The starting design is a 64-residue minibinder with three helices, modelled against carbon monoxide dehydrogenase subunit G.

Target sequence: MELEGSRTIAADRQTVWAKLNDPETLKACISGCQELTGSPEEGFEATVVQKVGPVKATFKGQVRLENLNPPESYTLVGEGKGGVAGFAKGSADVKLTEVPEGTQLDYKVDAQVGGKLAQLGNRIVGGFARKMADQFFESFKDQVEGAPAA

Starting binder: GEYYEEYLFALFLLYDAAAEQGDKEAAERFERLAEEFQKRAGKLSEEEEEEFWKEIEEAFEDFL

Helix 1 makes most of the contacts, lying between the target's strands (V52, A57, F59) and its helical residues (L117, L120, I124, F128). Helix 2 covers target V52 to V55, and helix 3 meets target K116, Q119 and L120. Nothing here is measured in a lab: every structure and outcome is a computed prediction. Mutations are always in the binder, and each candidate is built from and compared with the working design, the best so far.

## Candidate 1

Q: Is E6V/L13M predicted to disrupt association with the target?

A: No, it is predicted to promote it. In helix 1, E6 lay against target F87 and K116, hydrogen-bonding to the K116 backbone; V6 instead meets target A85, G86 and L117. M13 keeps leucine's contacts with target L120 and F128 and adds V125. Extra nonpolar contact may explain the gain, though neither mutation is tested alone. This becomes the working design.

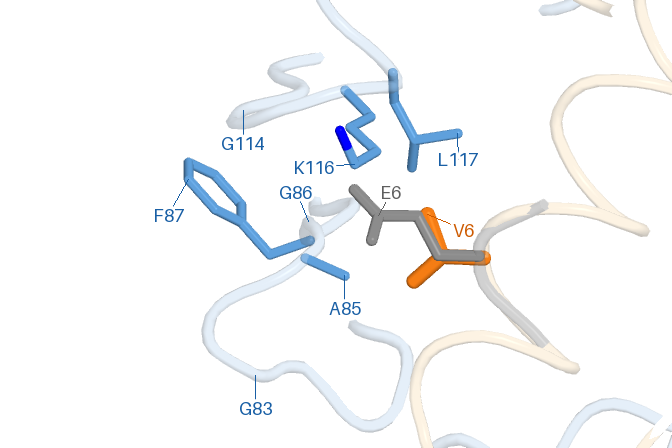
E6V near target A85, G86, F87, K116 and L117, with the old side chain gray, the new one orange and target residues blue. These views use one predicted model apiece and draw its polar contacts as dashes; the discussion ignores those that don't recur across predictions.

## Candidate 2

Q: Is L8V/F12W expected to enhance or reduce affinity?

A: It is expected to reduce it sharply. In helix 1, L8 touched target A57, and F12 sat among target Q50, K51, V52 and F128. The variant cannot be placed reliably, so its contacts are unknown. Valine may be too short, or tryptophan too bulky.

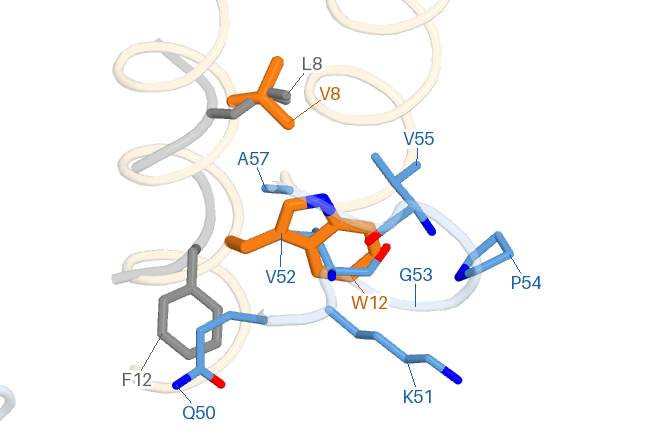
L8V/F12W laid onto the earlier pose, near target Q50, K51, V52 and A57.

## Candidate 3

Q: If built, would E2W/V6D/E57S/F60Y be predicted to outbind the working design?

A: Probably not; it would fall short. Near the N-terminus, W2 trades target G83 and V84 for A85. D6 gains a hydrogen bond to the target's V84 backbone but leaves L117. In helix 3, S57 stays marginal, and Y60 keeps target L120 but loses Q119. Binder M13 also loses target L120, so thinner hydrophobic packing is a plausible cause.

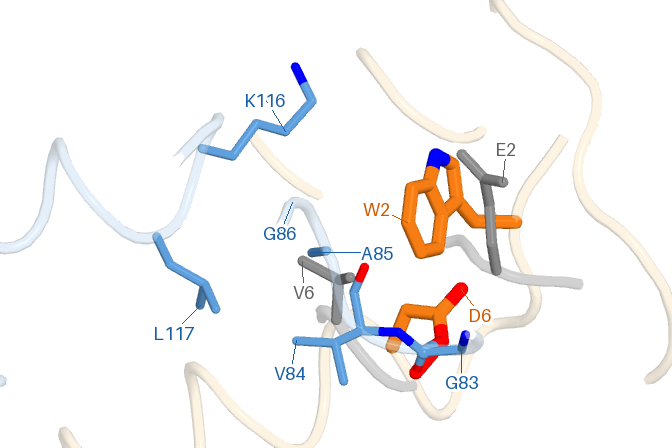
E2W/V6D near target G83, V84, A85 and L117.

## Candidate 4

Q: Does F12I/L64F disrupt the modelled association?

A: Yes, it is predicted to weaken. I12 keeps target Q50, V52 and F128 and exchanges K51 for F59. At the C-terminus, F64 adds target R123 to I124. These contacts do not explain the decline, though isoleucine may fill the site less well than a flat ring.

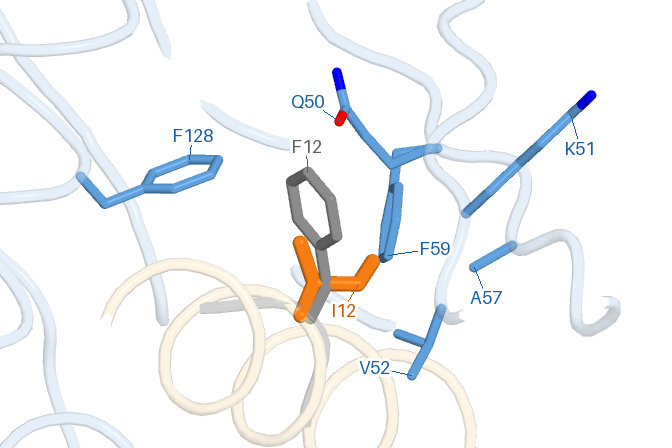
F12I among target Q50, K51, V52, F59 and F128.

## Candidate 5

Q: Should Y4Q/E31N/W53Y be expected to raise or lower affinity?

A: It is expected to lower it greatly. Position 4 has no stable contact either way. In helix 2, E31 rested on target G53 and P54, which N31 only brushes. In helix 3, W53 lay against target K116 and Q119 and hydrogen-bonded to Q119; the smaller Y53 keeps none of this, making it the leading suspect.

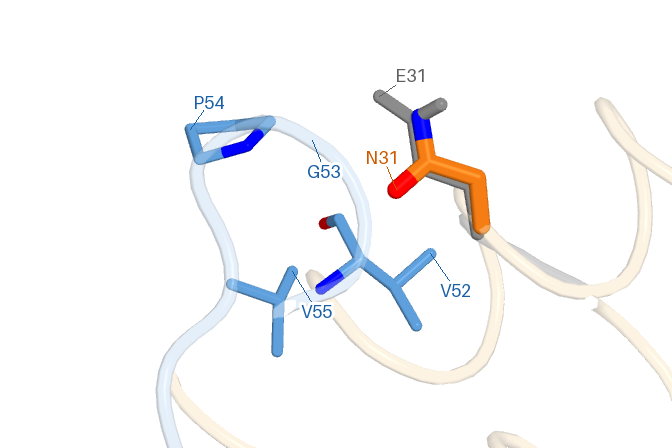
E31N beside target V52, G53, P54 and V55.

## Candidate 6

Q: Would an E2A/Y4N/L11I/E57R variant beat the working design in predicted binding?

A: Probably not; they would be about even. A2 gives up target G83 and the hydrogen bond to the V84 backbone. Position 4 remains off the interface, while 11 and 57 still only graze target V52 and Q119, respectively. These peripheral positions appear tolerant.

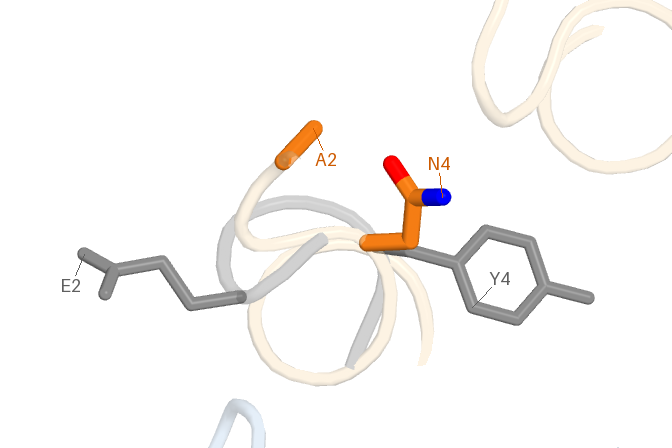
E2A/Y4N with the old binder laid onto the new pose and no target residue near enough to draw.

## Candidate 7

Q: Is association predicted to suffer with E2M/E5Q/A10V?

A: Yes, the prediction is weaker binding. M2 loses the bond to target V84. In helix 1, Q5 gains a hydrogen bond to the target's G83 backbone where E5 was marginal, and V10 adds target L117 to L120. However, binder V6 loses target A85, G86 and L117, perhaps displaced by the larger side chain one turn away.

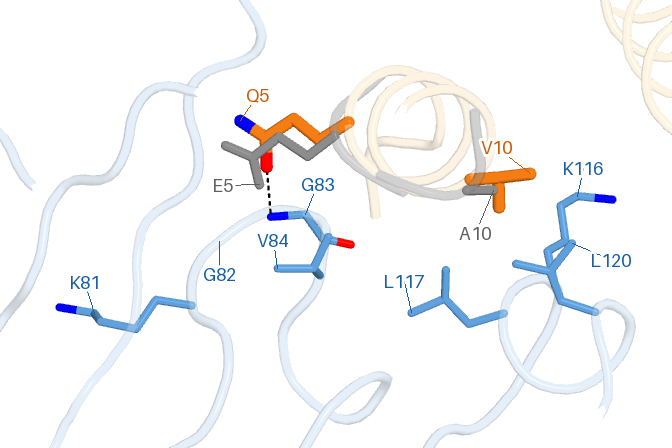
E5Q/A10V near target K81, G83, L117 and L120.

## Candidate 8

Q: Is E2N/F9M expected to be affinity-enhancing or affinity-reducing?

A: It is expected to be neither. N2 only skims target G83 and V84. In helix 1, M9 keeps phenylalanine's contacts with target F59 and L117 but loses F128. A flexible nonpolar chain seems an adequate substitute for the ring.

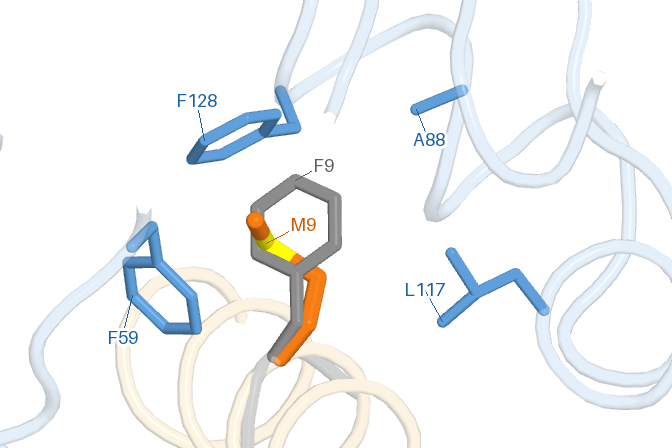
F9M near target F59, L117 and F128.

## Candidate 9

Q: Assuming E2P/E31A/L44M/F60L were built, would its predicted binding beat the working design's?

A: Most likely, yes. P2 leaves target G83 and V84, and A31 has only a faint hold on target G53 and P54. Loop position 44 stays off the interface, and L60 keeps target L120 but drops Q119. Binder F12 exchanges target K51 for F59. The contacts offer no clear explanation, although alanine generally favors helices. All four mutations carry forward.

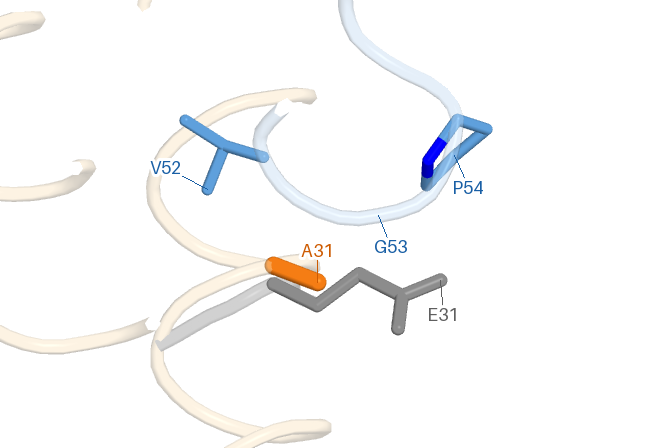
E31A beside target V52, G53 and P54.

## Candidate 10

Q: Does F9M/E20D/E57M disrupt association in the prediction?

A: No, association is predicted to improve. M9 again keeps target F59 and L117 without F128, and the shorter D20 preserves helix 1's salt bridge to target K131. M57 settles against target Q119, which E57 hardly reached. Nearby, binder W53 regains contact with Q119 and binder L60 reaches target I124. Since F9M made little difference alongside E2N, better seating of helix 3 is a reasonable guess. This is the new working design.

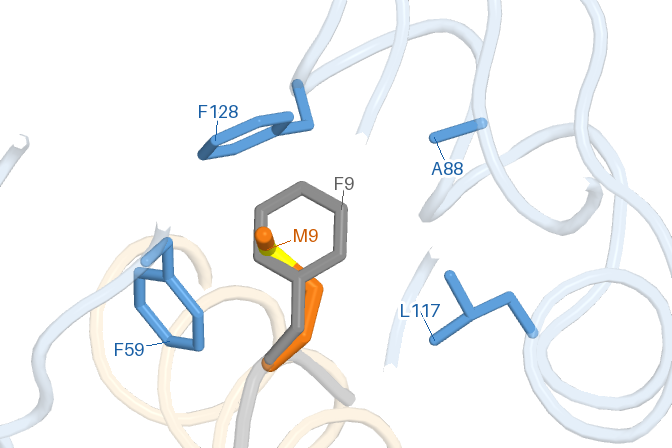
F9M with target F59, A88, L117 and F128.

## Candidate 11

Q: Which way is Y7W/M9F/A17V/W53L expected to move affinity?

A: It is expected to fall steeply. In helix 1, W7 still meets target K116, F9 still meets F59 and L117, and V17 gains firm contact with I124 and F128. But L53 loses tryptophan's hold on target K116 and Q119, and binder D20 loses its salt bridge. These losses may outweigh the added packing.

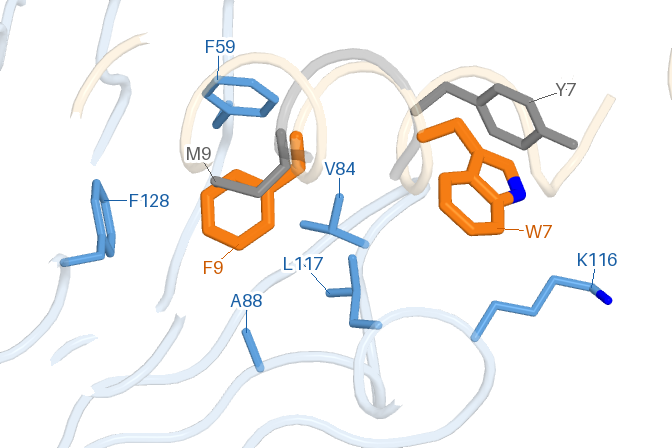
Y7W/M9F near target F59, K116, L117 and F128.

## Candidate 12

Q: Would M13F/A34F/M57L be predicted to bind better than the working design?

A: Probably not; it would fall far short. F13 trades target V125 for L117. In helix 2, F34 adds target A57 to V52 and V55, while L57 retains target Q119. Binder L8 loses target A57 and F59, suggesting that the new rings crowd the existing fit.

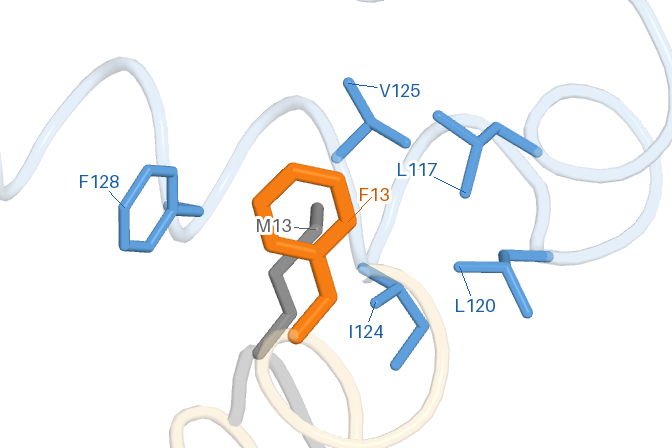
M13F among target L117, L120, V125 and F128.

## Candidate 13

Q: Is M9Y/W53R predicted to disrupt association?

A: Yes, severely. Y9 keeps target F59 but loses L117, and its hydroxyl may suit this nonpolar site poorly. R53 loses the hydrogen bond to target Q119 and brings a positive charge near target K116, scarcely contacting either. This is the third replacement of W53 to accompany a large predicted loss, though always with other mutations.

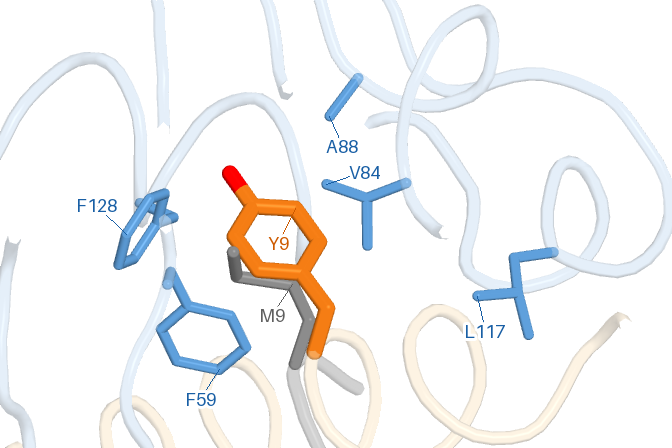
M9Y near target F59, V84, L117 and F128.

## Candidate 14

Q: Is L14F/D16E/D20A expected to strengthen or weaken binding?

A: It is expected to weaken it greatly. All three lie in helix 1. F14 keeps target L120 and I124, but binder L60 loses L120. E16 retains the salt bridge to target K131 with less packing, while A20 loses K131 entirely. Crowding at 14 or the missing charge at 20 could be responsible.

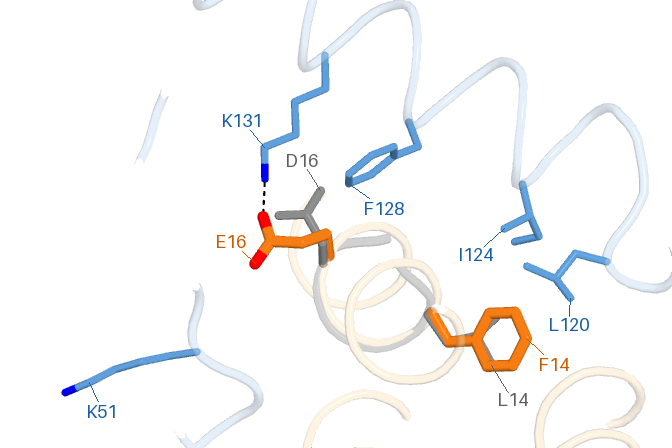
L14F/D16E near target L120, I124, F128 and K131.

## Candidate 15

Q: If M13I/A31K were made, would it surpass the working design in predicted binding?

A: Probably not; the two would be roughly level. I13 keeps target L120 and F128 but loses V125. The long K31 reaches target V52, G53 and P54, which alanine only grazed. Either both are tolerated or their effects cancel.

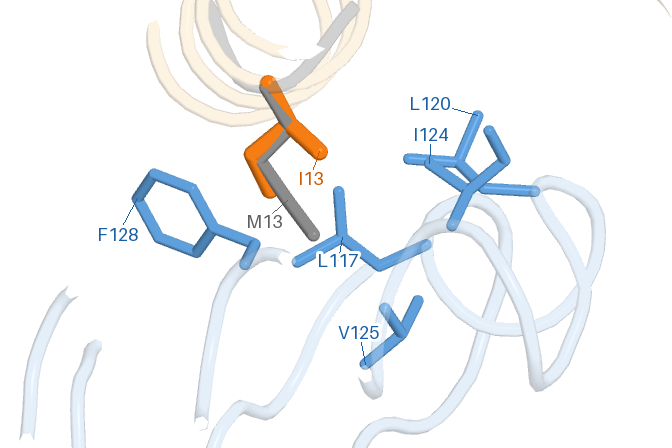
M13I near target L120, V125 and F128.

## Candidate 16

Q: Does V6E/M9F/D16E disturb the modelled association?

A: No, it is predicted to be about unchanged. E6 leaves target V84, keeps F87 and L117, and restores the hydrogen bond to the K116 backbone. F9 regains target F128, and E16 still pairs with target K131. This suggests that valine at 6 is dispensable, and that M9F and D16E were not the main problems in candidates 11 and 14.

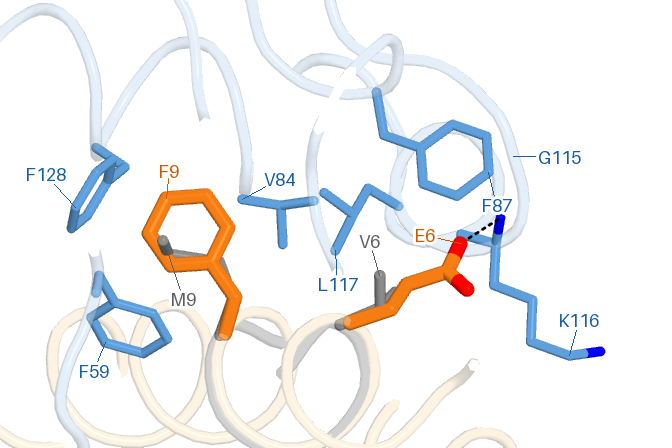
V6E/M9F near target F59, F87, K116, L117 and F128.

## Candidate 17

Q: Is M13E/Y15H/A34R expected to enhance or reduce affinity?

A: It is expected to reduce it drastically, and no dependable binding arrangement emerges. Previously, M13 met target L120, V125 and F128; Y15 in helix 1 met V52 and G53; and A34 met V52 and V55. Burying charged groups against these nonpolar surfaces is probably costly, though the blame cannot be divided.

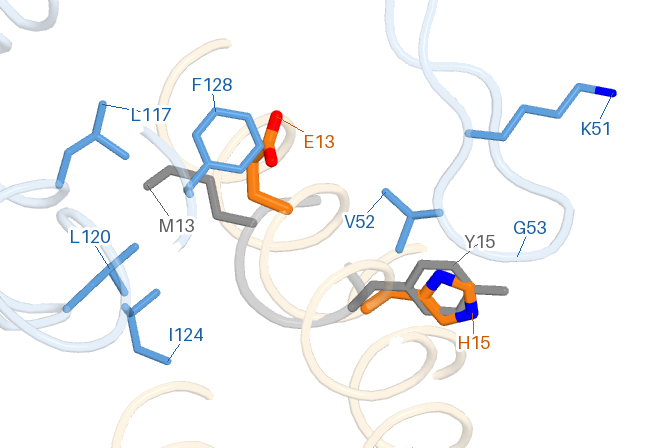
M13E/Y15H laid onto the earlier pose, near target V52, G53, L120 and F128.

## What the target wants

The best design is candidate 10, which combines the mutations of candidates 1, 9 and 10. Its interface is confidently modelled, and its predicted binding is far better than the starting design's.

Final binder: GPYYEVYLMALFMLYDAAADQGDKEAAERFARLAEEFQKRAGKMSEEEEEEFWKEIMEALEDFL

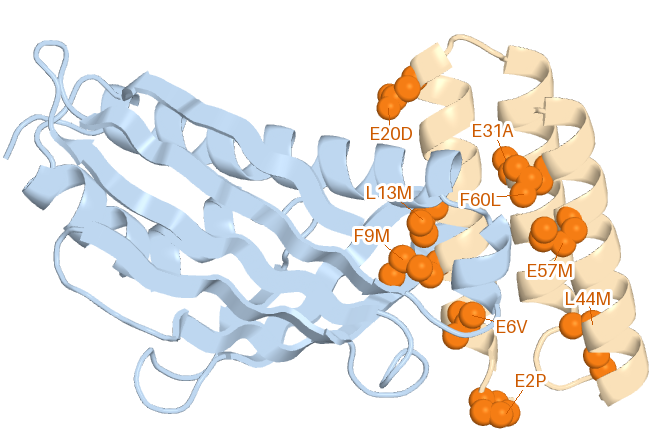
The final complex, with the target pale blue, the binder pale orange and side chains that differ from the start as orange spheres.

Since mutations came in groups, each preference is an inference. The predictions favor a closely fitted nonpolar face on helix 1: L8 and methionine or phenylalanine at 9 against target F59, F12 between target V52 and F128, and methionine or a similar aliphatic residue at 13, with L14, against target L120. They favor acidic residues at 16 and 20 for target K131, and a small residue at 34 against target V52 and V55. On helix 3, they favor keeping W53 against target K116 and Q119, supported by M57 and L60.

Positions 2, 4, 11 and 31 appear flexible, and 6 accepts valine or glutamate. The predictions argue against replacing W53 or F12, removing the acid at 20, putting charges at 13 or 34, and forcing aromatic rings into 13, 14 or 34.